A phenylalanine on a loop marks one side of the binding site on this Asp23/Gls24 family envelope stress response protein from Streptomonospora. The site also offers a strand available for backbone pairing, a nonpolar patch on a helix and several acidic side chains.

Target sequence: MTADDEAGPRPPADDAAAEARRIAERVRGVPGVVRLSAGPFGTVATPGPGGRVDGVAVRGSGVEVGVVVLLGRPIPDVADEVRETVLAAVGGGGGREVHVSVEDLAEEGSGVAT

Starting minibinder, 73 residues: QPGFRLYYDTNSGRFVIRPVPGPESEEAARELREEAEDMLAQLNEMEDFREQARMFRKLRRQLRRLRRRLARR

Predicted starting complex, target first:
């Protein structure tokens, strides 16, 4: 009875995209994050059914997240909050590494919407 | 195509420049060091984030110029 369906083996590709979407939603809520970013070459992304998830790469070794940060607080502080948010979303049980990259900086009143 | 990615990396705690993934030349890495390394070092020593933002944008322009030169070769 202890061999129930728990999260154990590495998930299939569509489960990776679902995880990436969940992470992206949580990261959008971090104060100072303007948007997620796949980087200038699109490398921070997770492919999946229904399209790519830009700004979150769920890989076997861990998770990478790219963001655009609003100026107003020290960049390391916003980036560390994003990292903590991602760590909480993935759970502590996998030994997976979390990397956050700040790909761009934005200013208030720059007119950036999406 | 040649290019460079400038970003802040939480793993190293520093702003970093990485060449585009894929076949890269020693020449691209050398030119990066010659043109951008002082500005990157300055960026990583700054504590004022308005000055950081100015230096970040300046360094991005420099990297864009370098990318154009390498693409013409």
């Amino acid at each position: 009875m202890t061999a129930d369906d728990e999260a154990g083996p590495r998930p299939p590709a569509d489960d990776a995209a679902a995880e990436a979407r969940r992470i992206a939603e949580r990261v959008r809520g971090v104060p100072g994050v303007v948007r997620l970013s796949a980087g200038p070459f699109g490398t921070v992304a997770t492919p999946g059914p229904g399209g790519r998830v830009d700004g979150v790469a769920v890989r076997g070794s861990g998770v990478e997240v790219g963001v655009v940060v609003l100026l107003g607080r020290p960049i390391p502080d916003v980036a560390d909050e994003v990292r903590e948010t991602v760590l909480a979303a993935v759970g502590g049980g996998g030994g997976r590494e979390v990397h956050v990259s700040v790909e761009d900086l934005a200013e208030e009143g720059s007119g950036v919407a999406t | 195509q040649p290019g460079f990615r400038l970003y802040y990396d939480t793993n190293s705690g520093r702003f970093v420049i990485r060449p585009v993934p894929g076949p890269e030349s020693e020449e691209a890495a050398r030119e990066l060091r010659e043109e951008a390394e002082d500005m990157l070092a300055q960026l990583n020593e700054m504590e004022d984030f308005r000055e950081q933002a100015r230096m970040f944008r300046k360094l991005r322009r420099q990297l864009r110029r370098l990318r154009r030169r390498l693409a013409r070769r």

Nothing here was measured; every structure and outcome is a computed prediction.

In the starting model, the binder's first strand and the following loop paired with the target's backbone at V102 and V100. Its second helix lay against target residues L71 to P74, D104 and L105.

## Round 1: F4→Y + L6→K

Binding was examined for the F4→Y + L6→K variant, and the prediction was a large loss relative to the starting design. On the binder's first strand, F4 had only grazed target F41, and L6 target E103. The more polar variant could not be placed reliably on the target. Such light contacts do not explain the loss, and neither mutation can be singled out.

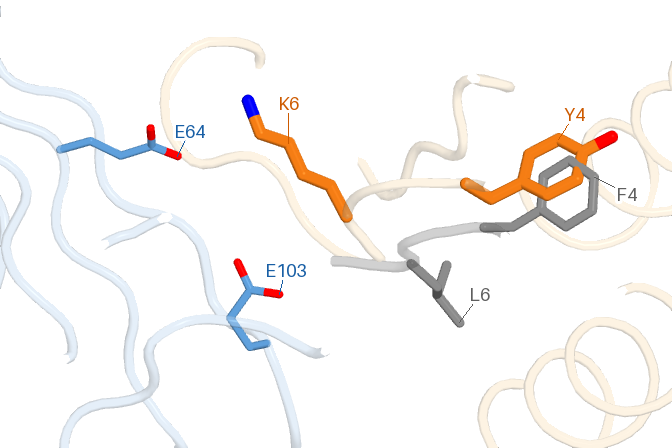
F4→Y + L6→K laid onto the earlier pose near target E64 and E103, with old side chains gray, new ones orange and target residues blue. Only one of the repeated predictions is pictured each time, with dashes for its possible hydrogen bonds; a bond that most other predictions lack is treated as absent in the text.

## Round 2: Y8→V

When Y8→V was modeled, the complex was strongly destabilized. Binder Y8, on the first strand, had rested against target I75, P76, A79 and V102 while pairing with the backbone of V102. With valine, no dependable binding mode emerged. Valine suits strands, but was probably too short to cover this nonpolar patch.

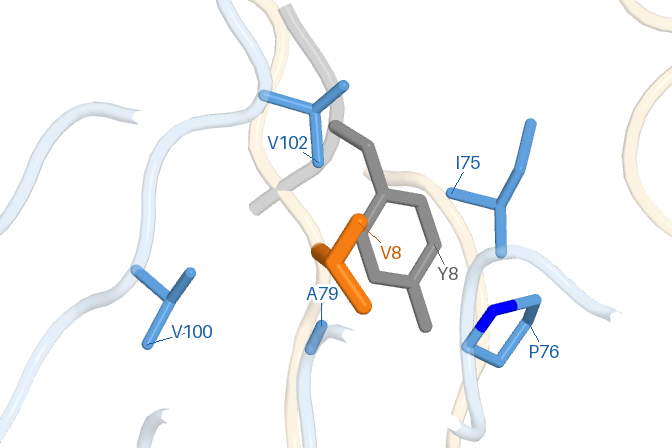
Y8→V with target I75, P76, A79, V100 and V102.

## Round 3: D9→E

When D9→E was introduced, predicted binding held steady. This first-strand aspartate had brushed target H99 and V100, and glutamate brushed only V100. Lengthening a peripheral acid apparently mattered little, and the starting design was retained.

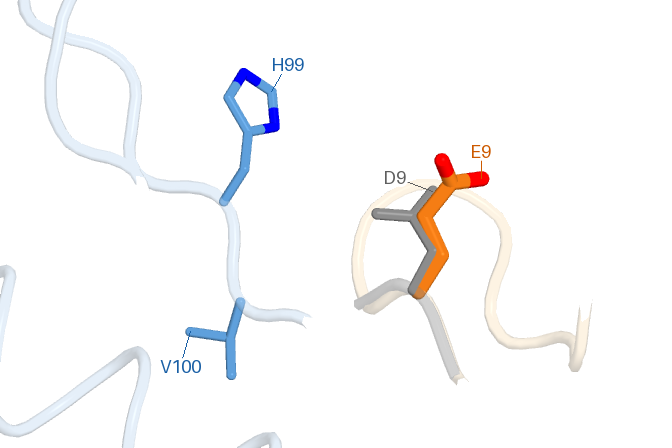
D9→E beside target H99 and V100.

## Round 4: R57→L

For R57→L, the computed result was a gain in binding over the running best. On the binder's second helix, a salt bridge to target E107 gave way to packing against target L105. Exposed ion pairs compete with water, so burying nonpolar surface may have been worth more. The mutation was carried forward.

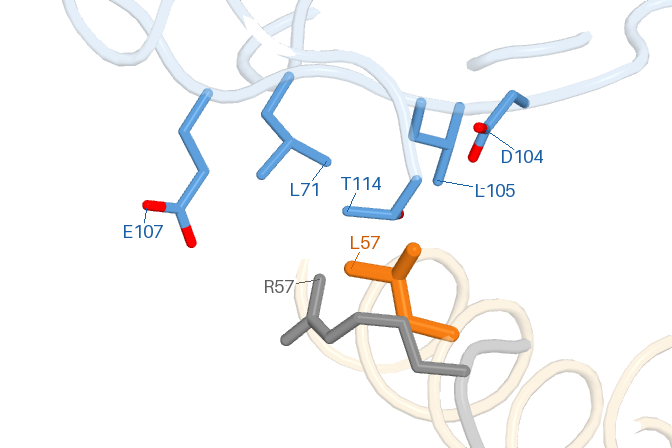
R57→L with target L71, D104, L105 and E107.

## Round 5: Y8→R

Modeling Y8→R left the complex much less stable. Arginine preserved the backbone hydrogen bond to target V102 and still touched P76, but no longer packed against I75, A79 or V102. A flexible, charged chain seemed a poor substitute for the ring, even with that backbone bond intact.

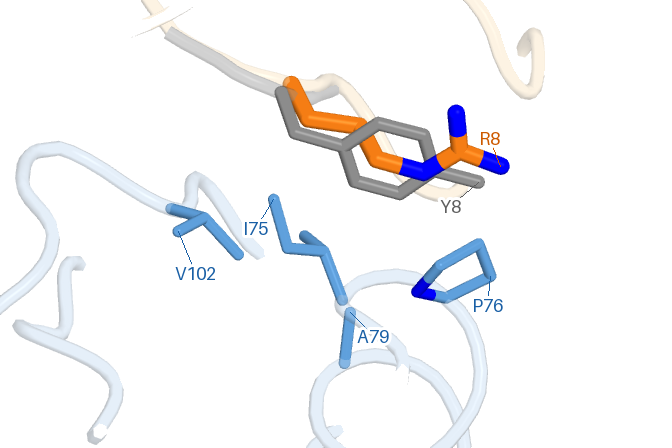
Y8→R with target I75, P76, A79 and V102.

## Round 6: T10→N + Q52→K

When T10→N + Q52→K entered the running best, predicted binding improved. In the binder's loop, N10 kept threonine's packing against target A79 and V100 and its backbone pairing with V100, but exchanged a side-chain hydrogen bond to that backbone for one to target D80. On the second helix, Q52 had skimmed target I75 and P76, whereas K52 made no lasting contact. Binder R5 also gained contact with target F41.

The amide's bond to the carboxylate is a plausible cause, although neither mutation was tested alone. Both were kept.

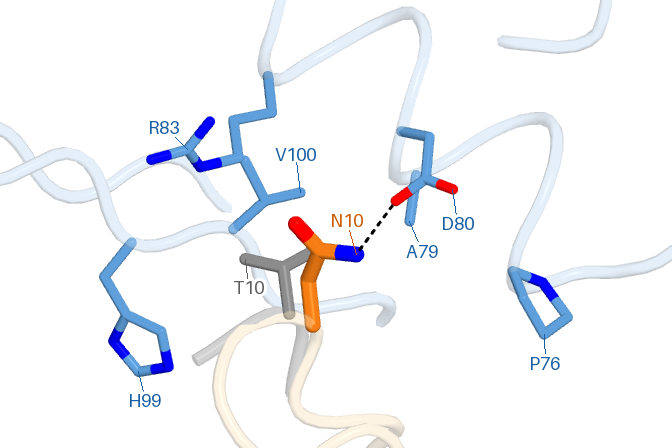
T10→N with target A79, D80, R83 and V100.

## Round 7: Y7→R + V20→M

The Y7→R + V20→M variant showed a large predicted loss of binding. First-strand Y7 had lain across target S101 and E103; arginine hydrogen-bonded to the former and formed a salt bridge with the latter. In a binder loop, M20 added target P40 to valine's contact with F41.

Meanwhile, binder R5 lost its interactions with target F41, S101 and E103. The new side chains may have displaced a better-placed neighbor.

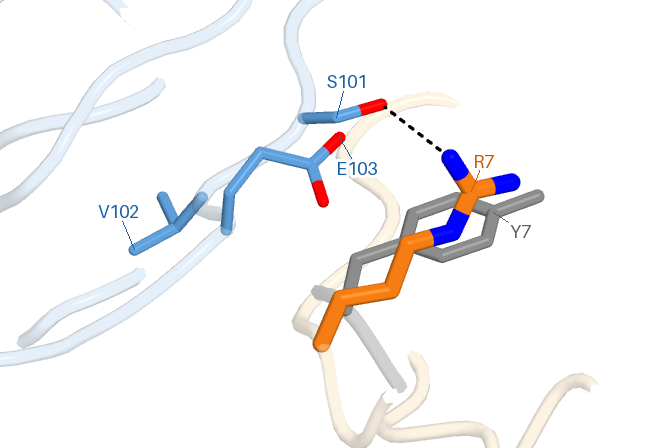
Y7→R beside target S101, V102 and E103.

## Round 8: F56→W

When F56→W was modeled, the complex was destabilized. From the binder's second helix, F56 had leaned on target D104 and L105, and tryptophan additionally reached I75, V102 and E103. The wider contact does not explain the decline, though the larger ring may have crowded the paired strands.

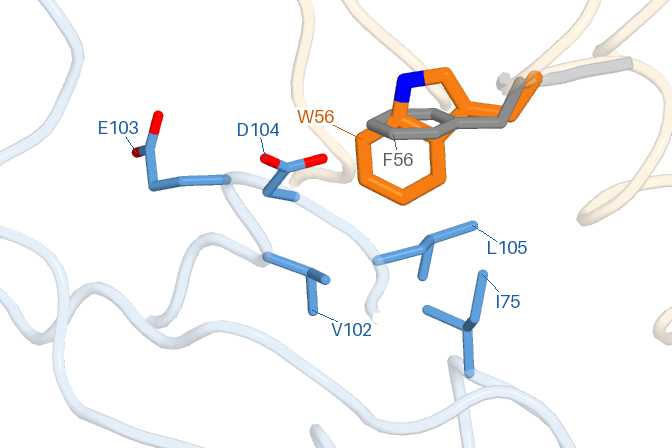
F56→W with target I75 and V102 to L105.

## Round 9: F4→M + Y8→S

With F4→M + Y8→S introduced, predicted binding declined steeply, and the binder's placement became uncertain. Binder F4 had only skirted target P40 and F41, whereas Y8 had covered the patch around target I75. Given the earlier single mutations, losing the tyrosine ring was the likelier cause.

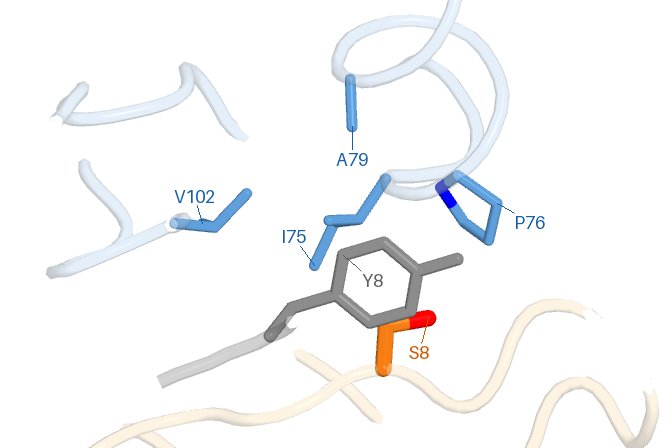
Y8→S with target I75, P76, A79 and V102.

## Round 10: Y8→L

Binding was computed for Y8→L, and the result was a large loss relative to the running best. No reliable arrangement replaced tyrosine's fit against target I75, P76, A79 and V102. Because leucine is sizeable and nonpolar, this suggested that the patch needed tyrosine's reach or flat shape as well.

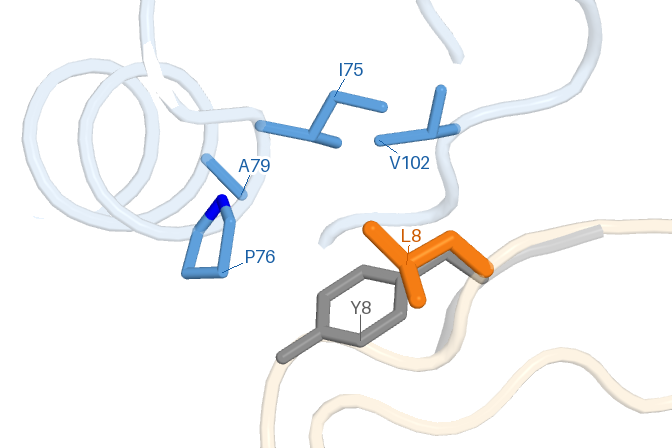
Y8→L with target I75, P76, A79 and V102.

## Round 11: P2→D + L6→R

P2→D + L6→R greatly destabilized the modeled complex. Binder position 2, near the chain's start, had no persistent target contact before or after. On the first strand, L6's faint contact with target E103 became a salt bridge from R6 to target D104, while binder R5 lost target F41. The contacts leave the size of the loss unexplained, though both variants with a positive charge at position 6 fared badly.

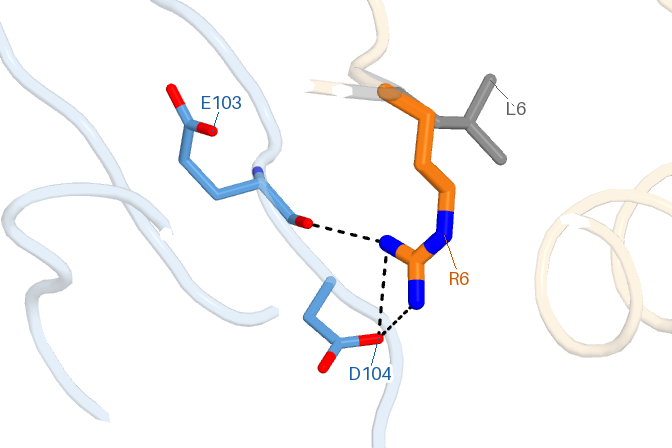
L6→R near target E103 and D104.

## Round 12: N10→Q + F56→Y

When N10→Q + F56→Y was introduced, predicted binding declined. Binder Q10 retained asparagine's interactions and reached target R83, but neighboring binder N11 lost its packing against target H99. Binder Y56 still touched target L105, but traded packing against D104 for hydrogen bonds to D104 and the E103 backbone. Either a shifted loop or the cost of stripping water from the hydroxyl could have been responsible.

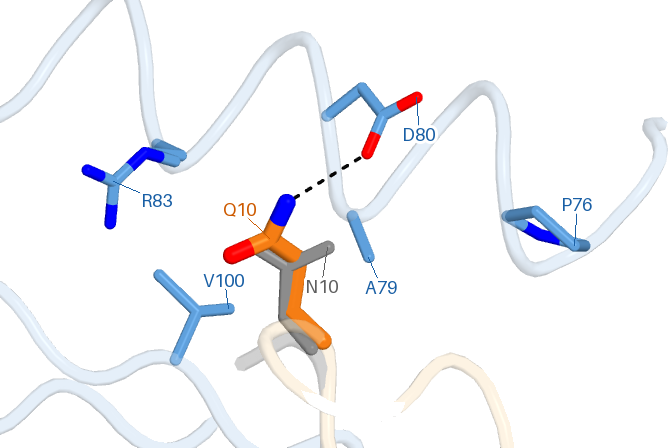
N10→Q with target A79, D80, R83 and V100.

## Round 13: F4→M + Y8→R

For F4→M + Y8→R, the prediction was binding far weaker than that of the running best. Binder F4 had been marginal beside target P40 and F41, and Y8 firmly seated against the target's helix and strand. The variant gave no trustworthy complex. Y8→R had been damaging alone, and methionine evidently did not compensate.

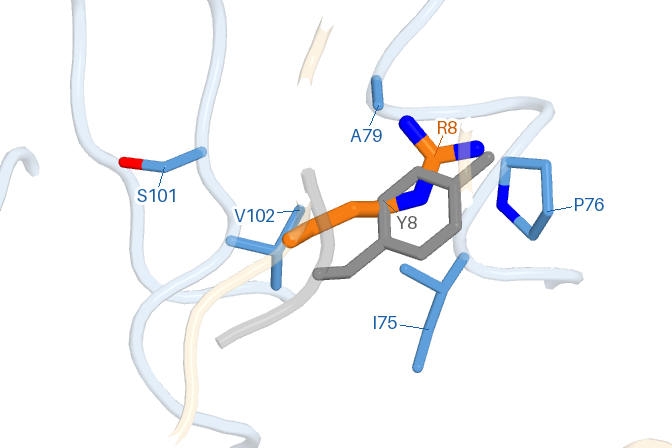
Y8→R laid onto the earlier pose, with target I75, P76, A79 and V102.

## Round 14: N10→R + A53→L

When N10→R + A53→L was modeled, the complex was severely destabilized and its geometry left in doubt. Binder N10 had bonded to target D80, while A53, on the second helix, had lightly touched target L71 and L105. Both replacements added bulk, and arginine could have been repelled by target R83, but their effects cannot be separated.

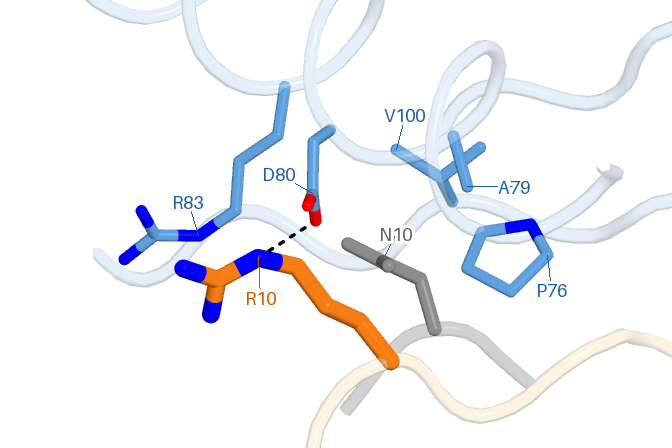
N10→R with target A79, D80, R83 and V100.

## Round 15: Y7→F + V20→A

When Y7→F + V20→A was introduced, predicted binding improved. Binder F7 lay against target S101 and E103 as tyrosine had, and A20 kept valine's contact with target F41. The unchanged partners offer no clear explanation, though trimming the side chains may have eased the fit. Both mutations were carried forward.

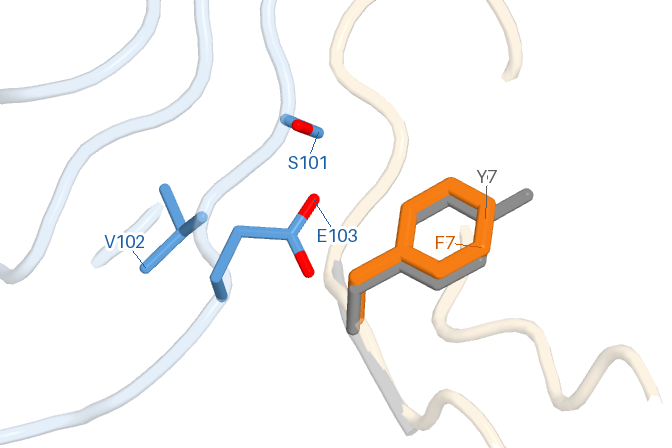
Y7→F beside target S101, V102 and E103.

## Round 16: G3→K + R60→Q

Binding was examined for G3→K + R60→Q, and the prediction was parity with the running best. Binder loop position 3 still only grazed target F41, and binder P2 gained contact with target P40. On the second helix, R60's packing and salt bridge with target D104 became a hydrogen bond from Q60, suggesting that the charge there was dispensable. The pair was not adopted.

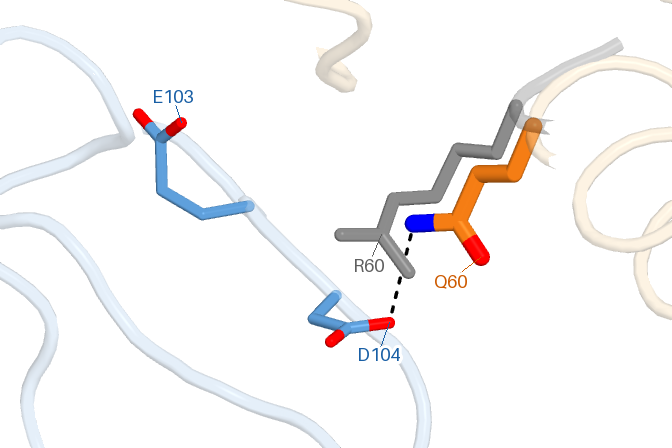
R60→Q near target E103 and D104.

## What the target asked of a binder

The best design came from round 15 and carried Y7→F + T10→N + V20→A + Q52→K + R57→L. It was predicted to bind far better than the start, with a confidently modeled interface.

Final sequence: QPGFRLFYDNNSGRFVIRPAPGPESEEAARELREEAEDMLAQLNEMEDFREKARMFLKLRRQLRRLRRRLARR

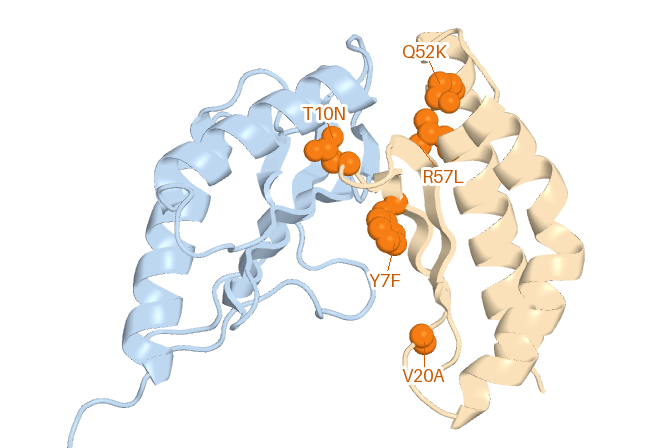
The final complex, with the target pale blue, the binder pale orange and side chains that differ from the start as orange spheres.

The predictions favored backbone pairing with target V100 and V102, anchored by binder Y8 against target I75, P76, A79 and V102. Nearby, the best design used R5 to engage target P40, F41, E64, S101 and E103, and N10 to bond with target D80. It also placed a phenyl ring at binder position 7 and a small side chain at 20, although the gains involving positions 7, 10 and 20 all came from paired mutations.

On the binder's second helix, the models preferred phenylalanine at 56 and leucine at 57 against target L105. Binder F49 covered target G72 to P74, and a hydrogen-bond donor at position 60 met target D104.

Above all, the predictions disfavored replacing binder Y8 with a small, aliphatic or positively charged residue. Variants with a positive charge at binder position 6, 7 or 10, or a larger aromatic side chain at 56, also lost ground, even when they added contacts.